# Mutating an antibody Fv against FDXACB1

The target is human ferredoxin-fold anticodon-binding domain-containing protein 1 (FDXACB1).

Target sequence: LYPPCYVHDVSFWIDQKKGFDELEFHTVARAVSQDTIISIQFLSRFQHPKTQQVSLCYRLTYQTCDKALTQQQVASMQSQFRKEIQQHLYVIPR

Starting Fv, numbered sequentially along each chain: VH: QVQLVQSGAEVKKPGATVKISCKVSGYTFDDYYMHWVQQAPGKGLEWMGRVFPEDGATKYDPKFQGRVTITADTSTDTAYMELSSLRSEDTAVYYCARDYYPDNQYWRYFDYWGQGTLVTVSS VL: DIVMTQSPDSLAVSLGERATINCKSSQSVLRHVDNKNYLAWYQQKPGQPPKLLIYYASTRESGVPDRFSGSGSGTDFTLTISSLQAEDVAVYYCQQYYGHPTFGQGTKLEQL

This is the structural model for those sequences.
Amino acid sequence: LYPPCYVHDVSFWIDQKKGFDELEFHTVARAVSQDTIISIQFLSRFQHPKTQQVSLCYRLTYQTCDKALTQQQVASMQSQFRKEIQQHLYVIPR
Amino acid sequence: QVQLVQSGAEVKKPGATVKISCKVSGYTFDDYYMHWVQQAPGKGLEWMGRVFPEDGATKYDPKFQGRVTITADTSTDTAYMELSSLRSEDTAVYYCARDYYPDNQYWRYFDYWGQGTLVTVSS
Amino acid sequence: DIVMTQSPDSLAVSLGERATINCKSSQSVLRHVDNKNYLAWYQQKPGQPPKLLIYYASTRESGVPDRFSGSGSGTDFTLTISSLQAEDVAVYYCQQYYGHPTFGQGTKLEQL
Repeated sequence: LYPPCYVHDVSFWIDQKKGFDELEFHTVARAVSQDTIISIQFLSRFQHPKTQQVSLCYRLTYQTCDKALTQQQVASMQSQFRKEIQQHLYVIPR
Repeated sequence: QVQLVQSGAEVKKPGATVKISCKVSGYTFDDYYMHWVQQAPGKGLEWMGRVFPEDGATKYDPKFQGRVTITADTSTDTAYMELSSLRSEDTAVYYCARDYYPDNQYWRYFDYWGQGTLVTVSS
Repeated sequence: DIVMTQSPDSLAVSLGERATINCKSSQSVLRHVDNKNYLAWYQQKPGQPPKLLIYYASTRESGVPDRFSGSGSGTDFTLTISSLQAEDVAVYYCQQYYGHPTFGQGTKLEQL
């Protein structure tokens, strides 16, 4: 049997003047998930037509080598990841 | 016209502290990172750190962490770099440099540089 | 840290001849989100600050003569001066900005 694979997207507003640190984004993802996130895929950039704010969207794929990973564990990791990027990056999760 | 004008050369003894200013004109100081770069005589360029003037947020190279303090005063459009516990190997020209990057990336290249400030550390 | 290594450390080139300077990074500086190489080149003449020549590996900064060109991708980059002028005698640095900035050790270009 193969472990289940979980996919979650994260989108967030960036600070356009300070910029978005993509390397640190990957570092936070690996730290929060203890390397359970095996893929991080950039999906899109959106600029709001009225406010001119920019958001980015990434797709996270969670999987382990063992069968212990559950949907609740992944949801918890995703929630923690959203908090951590706000604390470590100049972003506001959507 | 963008200008970055640094304070004059300094001679210091080992163990002292130096504080270099970088006064800007020709752009909105608050909106751009200001960086500091060290160049020892006959050596290459080494990034020291940066500040975002609007809120004072900083980032330092680990090599200088603990000895360098980079600040900005938005009321005078002036950035400062302070280096403490000076030693002879800190003898160098120090540059301030502005970054610019319209694509919202965190790390950038430097489009304008100050004229440099020579700091000589000798007994 | 991304280590930038230039070669050669120095070279001498006759006026009107081609000068070629290489820069290698310890890891790729190509960002796939925008397909750009986060690599800049600077010229530094004695007693002057560095001057930006090229960014994104191959885009010339405004006011930089056409004889300067940049090429390469990923980890291997080249600055070329197609016909050396006397005023091109300087030290040249590559710099990556994929992560926190690091510079190559510099290449001293002299007139032969």

All structures and binding changes described here are a computer model's predictions, not laboratory observations.

## Heavy Q105G

Heavy Q105G, in CDR-H3, is computed to be neutral, so the starting design stays. The glutamine only grazes the target loop at K18, G19 and F20, and glycine still brushes the latter two. Nearby, heavy D103 gains a salt bridge to target R45, while heavy N104 loses its packing against target I14 and Q16. The glutamine side chain seems to contribute little.

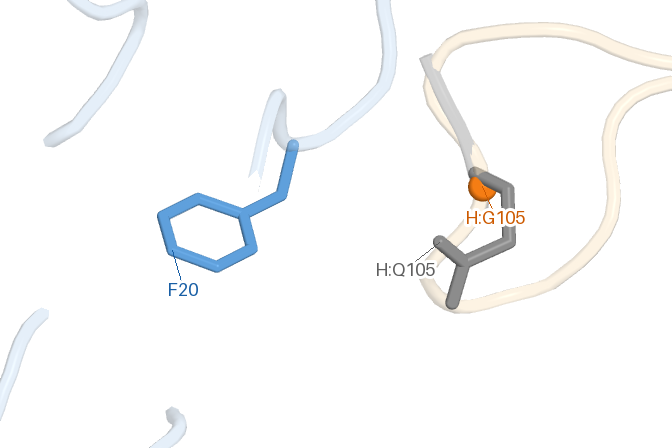
Heavy Q105G beside target F20, with the old side chain in gray, the new in orange and the target in blue. Throughout, dashed lines are the polar contacts of just the one model drawn; the text counts only contacts that most of the models share.

## Heavy Y33S

In CDR-H1, heavy Y33S leaves predicted binding about the same and is not kept. The tyrosine rests against target K18 and hydrogen-bonds to its backbone, whereas serine makes no lasting contact. New interactions elsewhere, including a salt bridge from heavy E54 to target K17, may make up the difference.

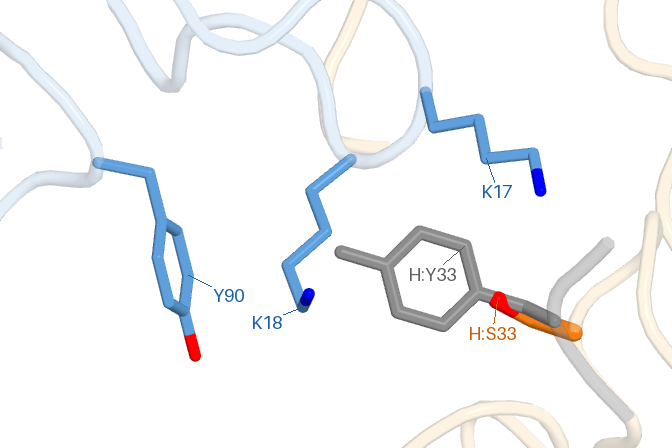
Heavy Y33S with target K17, K18 and Y90.

## Heavy Q105K

The heavy Q105K mutant is computed to be unfavorable and is dropped. The model cannot place it reliably on the target, so its contacts are unknown. Since the glutamine lies near target K18, repulsion between two lysines is one possible cause.

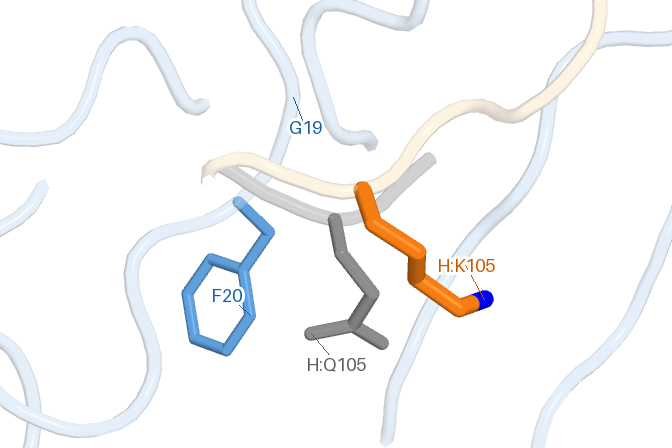
Heavy Q105K with target G19 and F20.

## Heavy Q105S

Serine at the same position, heavy Q105S, is computed to be favorable, making this mutant the best design so far. Like glutamine, it only skims target K18, G19 and F20, so its own contacts do not explain the gain.

The differences lie elsewhere. Heavy W107 gains a hydrogen bond to target D21, and light R31 trades its salt bridge with target E22 for packing against it and a hydrogen bond to the target F20 backbone. A small polar side chain may let CDR-H3 settle in a way that flexible glycine and the longer residues do not.

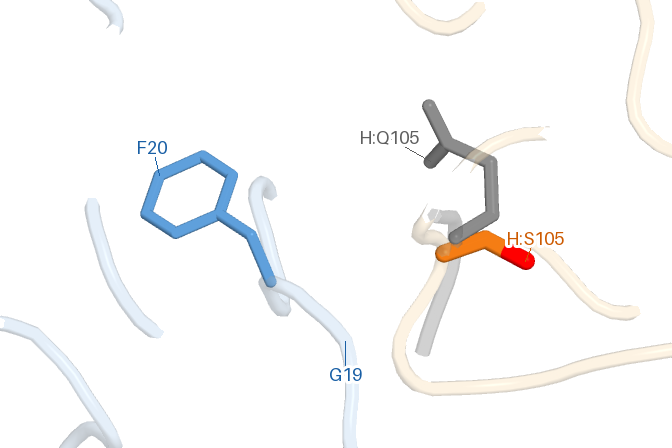
Heavy Q105S with target G19 and F20.

## Heavy D55S

Heavy D55S, in CDR-H2, is computed to be strongly unfavorable against the best design so far and is discarded. The aspartate forms a salt bridge with target K18, which uncharged serine cannot do. The mutant has no dependable modelled complex, but the result suggests that this charge pair matters.

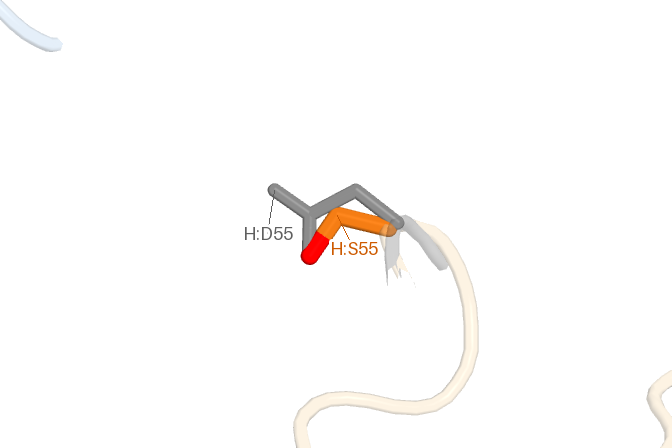
Heavy D55S, with the previous binder overlaid on the new pose and no target residue near enough to draw.

## Light Y98W

The computed effect of light Y98W, in CDR-L3, is highly unfavorable, so tyrosine stays. It lies against E22 and L23 on a target helix and hydrogen-bonds to E22. Tryptophan is bulkier and lacks the hydroxyl, which could spoil that fit, although the mutant's placement is too uncertain to tell.

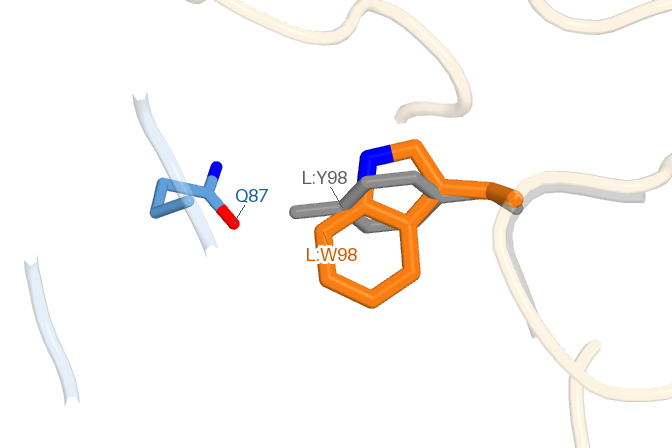
Light Y98W with target Q87, the previous binder overlaid on the new pose.

## Light R31F

Light R31F, in CDR-L1, is computed to be favorable and joins heavy Q105S in the best design so far. The arginine hydrogen-bonds to the backbone of target F20 and leans on target E22. Phenylalanine packs against both, while neighboring light H32 gains a hydrogen bond to target E22.

A positive charge beside a glutamate looks attractive, but this arginine has already lost its salt bridge in the heavy Q105S background. The site appears to prefer a ring that covers nonpolar surface, with a neighbor supplying the polar contact.

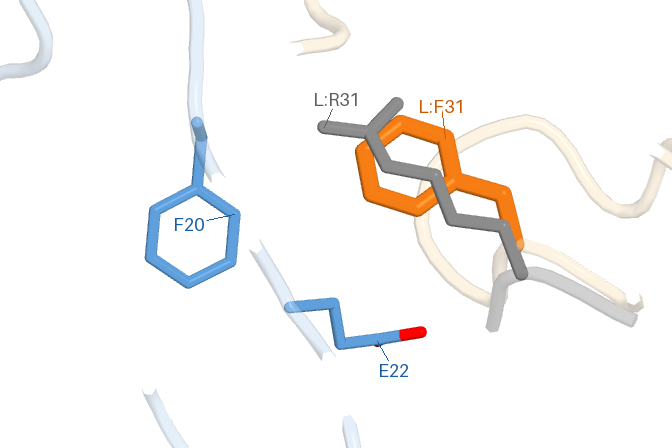
Light R31F with target F20 and E22.

## Heavy F52S and heavy A57I

Together, the CDR-H2 mutations heavy F52S and A57I make little computed difference, and neither is carried forward. Serine gives up the phenylalanine's packing against target K17 and K18. Isoleucine, like alanine, just brushes target Y90, and it adds only a glancing touch on target K18. Meanwhile, target K17 switches its salt bridge from heavy D31 to heavy E54. The ring at heavy 52 seems replaceable, at least in this pairing.

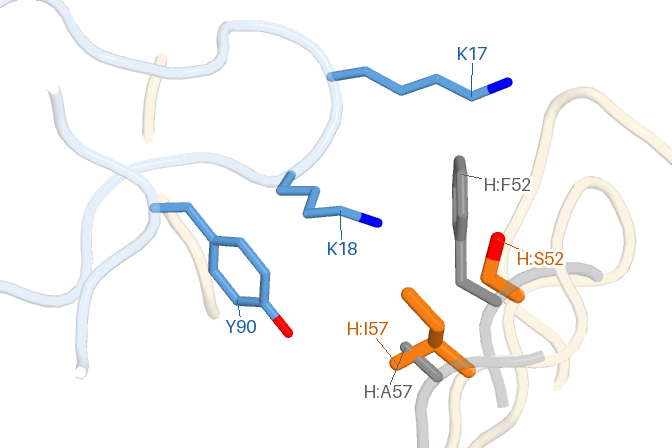
Heavy F52S and A57I with target K17, K18 and Y90.

## Heavy R108D and light V33W

Combining heavy R108D with light V33W is computed to be very unfavorable, and both are dropped. In the best design so far, heavy R108 in CDR-H3 hydrogen-bonds to the target K17 backbone, and light V33 in CDR-L1 sits against target strand residues F42 and L56.

Aspartate cannot donate that hydrogen bond, and tryptophan may be too large for the valine's place. Without a trustworthy structure or either single mutant, the blame cannot be assigned.

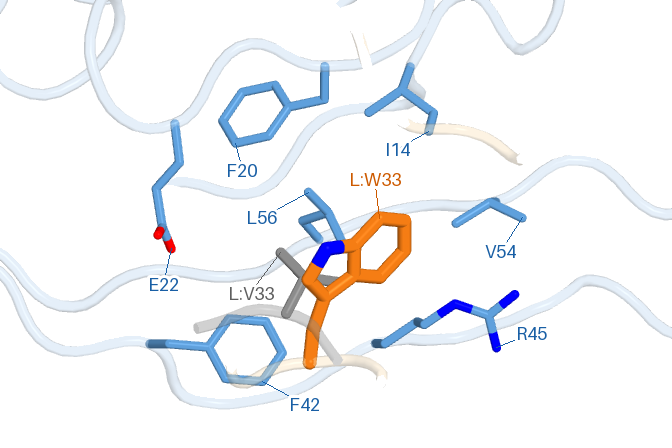
Light V33W with target I14, F20, E22, F42, R45, V54 and L56.

## Heavy F52E and heavy R108H

Heavy F52E with heavy R108H is computed to be sharply unfavorable, leaving the best design so far unchanged. The pair removes both the ring lying against target K17 and K18 and the arginine that reaches the K17 backbone. No reliable complex emerges to show what replaces them. Both mutants lacking heavy R108 fare badly, which hints that it matters, but each carries a second mutation.

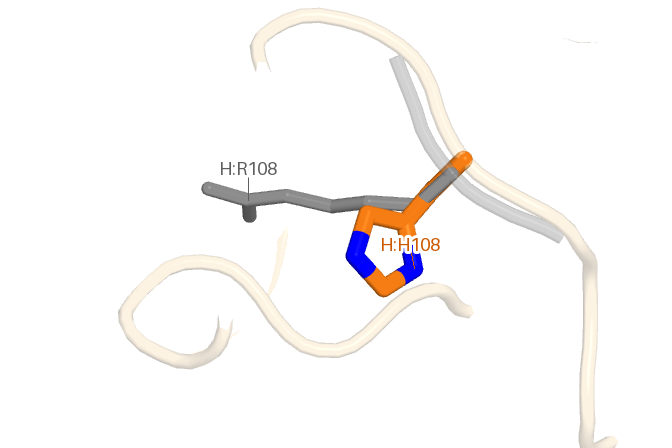
Heavy R108H, with the previous binder overlaid on the new pose and no target residue near enough to draw.

## Heavy F52D and heavy A57E

The pairing of heavy F52D and A57E is computed to be favorable, and both enter the best design so far. Where phenylalanine packs against target K17 and K18, aspartate forms salt bridges with both. Glutamate reaches farther than alanine, pairing with target K18 and hydrogen-bonding to target Y90. Heavy E54 also takes over from heavy D31 as a partner for target K17.

CDR-H2 now presents an acidic cluster to adjacent lysines, a plausible source of the gain, though neither mutation is tested alone. The earlier mutant containing heavy F52E shows that an acid here is no guarantee. Side-chain length or the accompanying mutation may decide the outcome.

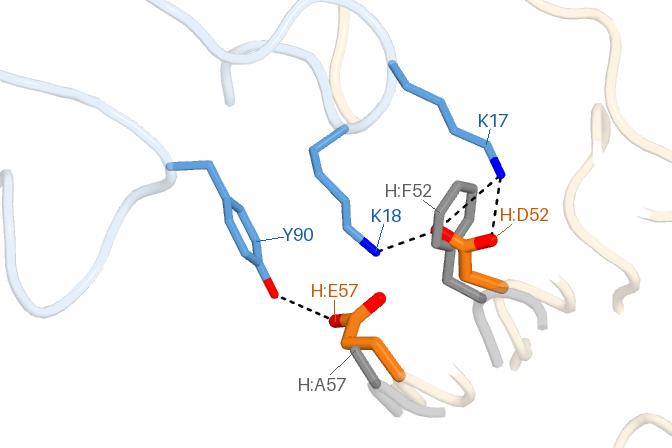
Heavy F52D and A57E with target K17, K18 and Y90.

## Heavy N104I and light V33P

Heavy N104I plus light V33P gives a favorable computed change, and this mutant becomes the best design so far. In CDR-H3, the asparagine touches and hydrogen-bonds to target R45. Isoleucine loses that bond but nestles against target I14, R45, V54 and L56, keeping the backbone-to-backbone hydrogen bond with target F20. Proline contacts target F42 and L56 just as valine does.

A branched, nonpolar side chain suits this largely hydrophobic strand surface, and proline may stiffen CDR-L1. Isoleucine changes the contacts more visibly, but the gain belongs to the pair.

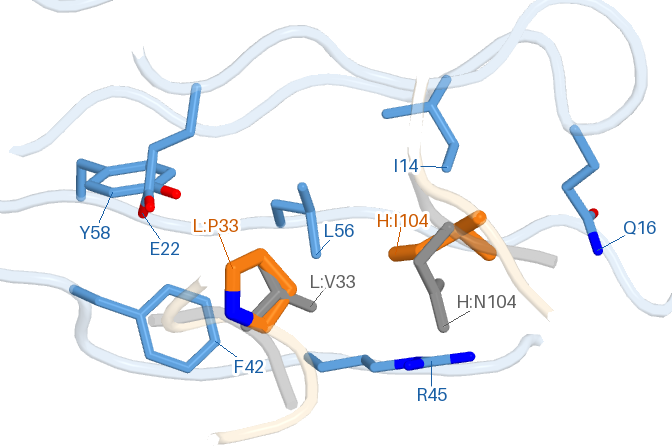
Heavy N104I and light V33P with target I14, Q16, E22, F42, R45, L56 and Y58.

## Heavy Y101S

Heavy Y101S, in CDR-H3, is computed to be roughly neutral and is not adopted. The tyrosine lies along target Q16 and K17 and hydrogen-bonds to their backbones. Serine holds no steady contact, while heavy Y33 gains packing against target K18. That may compensate, or the tyrosine's hydrogen bonds may be worth little more than those water would supply.

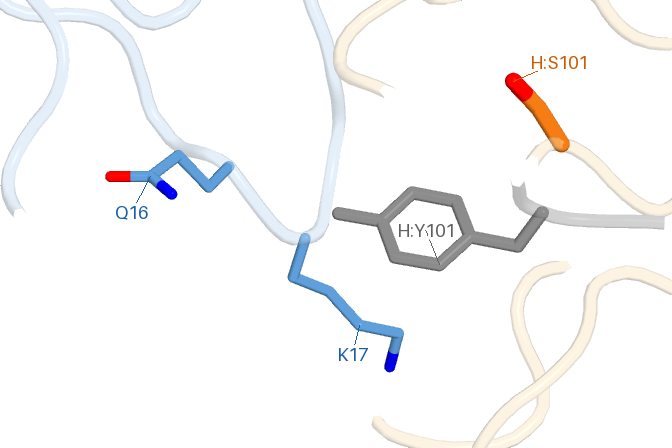
Heavy Y101S with target Q16 and K17.

## Heavy D55Y and light F31M

The mutant carrying heavy D55Y and light F31M is computed to be unfavorable and is set aside. Tyrosine loses the aspartate's salt bridge to target K18 and merely grazes target K17. Heavy D52 also loses its bridge to K18, and heavy I104 slips off target I14 and L56. Methionine keeps the phenylalanine's contacts with target F20 and E22.

Disruption of the acidic cluster would fit the heavy D55S result, though methionine may contribute too.

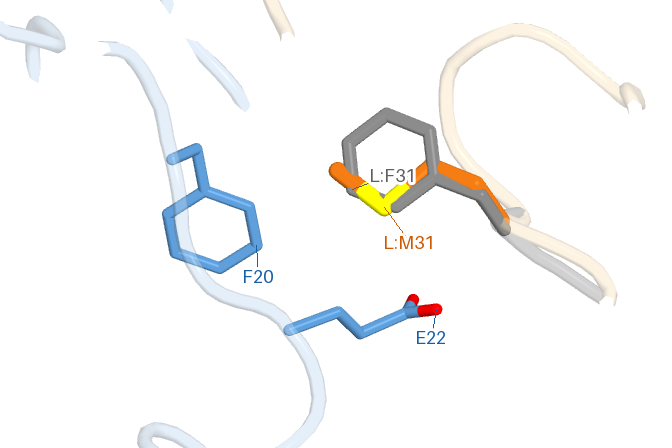
Light F31M with target F20 and E22.

## The final design

The best design overall carries heavy F52D, A57E, N104I and Q105S, with light R31F and V33P. Its binding is computed to be far more favorable than the starting design's, and its interface is modelled with confidence.

Final sequences: VH: QVQLVQSGAEVKKPGATVKISCKVSGYTFDDYYMHWVQQAPGKGLEWMGRVDPEDGETKYDPKFQGRVTITADTSTDTAYMELSSLRSEDTAVYYCARDYYPDISYWRYFDYWGQGTLVTVSS VL: DIVMTQSPDSLAVSLGERATINCKSSQSVLFHPDNKNYLAWYQQKPGQPPKLLIYYASTRESGVPDRFSGSGSGTDFTLTISSLQAEDVAVYYCQQYYGHPTFGQGTKLEQL

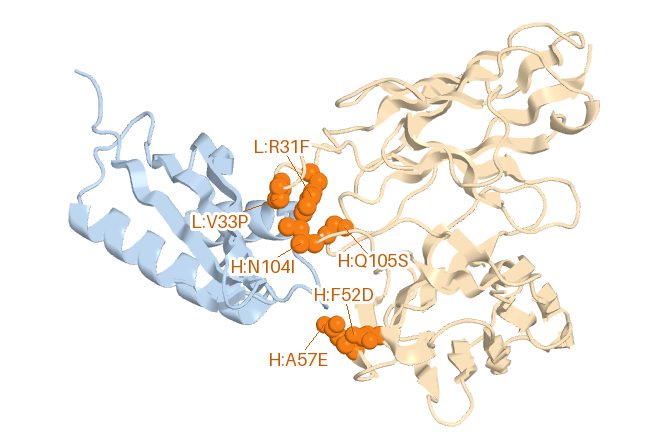
The final complex, with the target in pale blue, the binder in pale orange and side chains that differ from the start as orange spheres.

## What FDXACB1 wants from a binder

The predictions favor acidic side chains facing the target's loop lysines. In the final design, heavy D52, D55 and E57 pair with target K18, and heavy E54 with target K17.

On the target's strands, they favor compact nonpolar residues: heavy I104 against target I14, V54 and L56, and light P33 against target F42 and L56. Alongside, heavy D103 pairs with target R45.

Aromatic residues suit the stretch from target G19 to L23, which is covered by heavy Y106, light F31 and light Y98. Heavy W107 hydrogen-bonds to target D21, light H32 and Y98 to target E22, and the backbones of heavy I104 and Y106 to that of target F20. Between those two heavy residues, serine is the best option tried at position 105.

The predictions argue against removing the acid at heavy 55, or placing lysine at heavy 105 or tryptophan at light 98. Replacing heavy R108 and putting tryptophan at light 33 also look risky, though that evidence comes only from double mutants.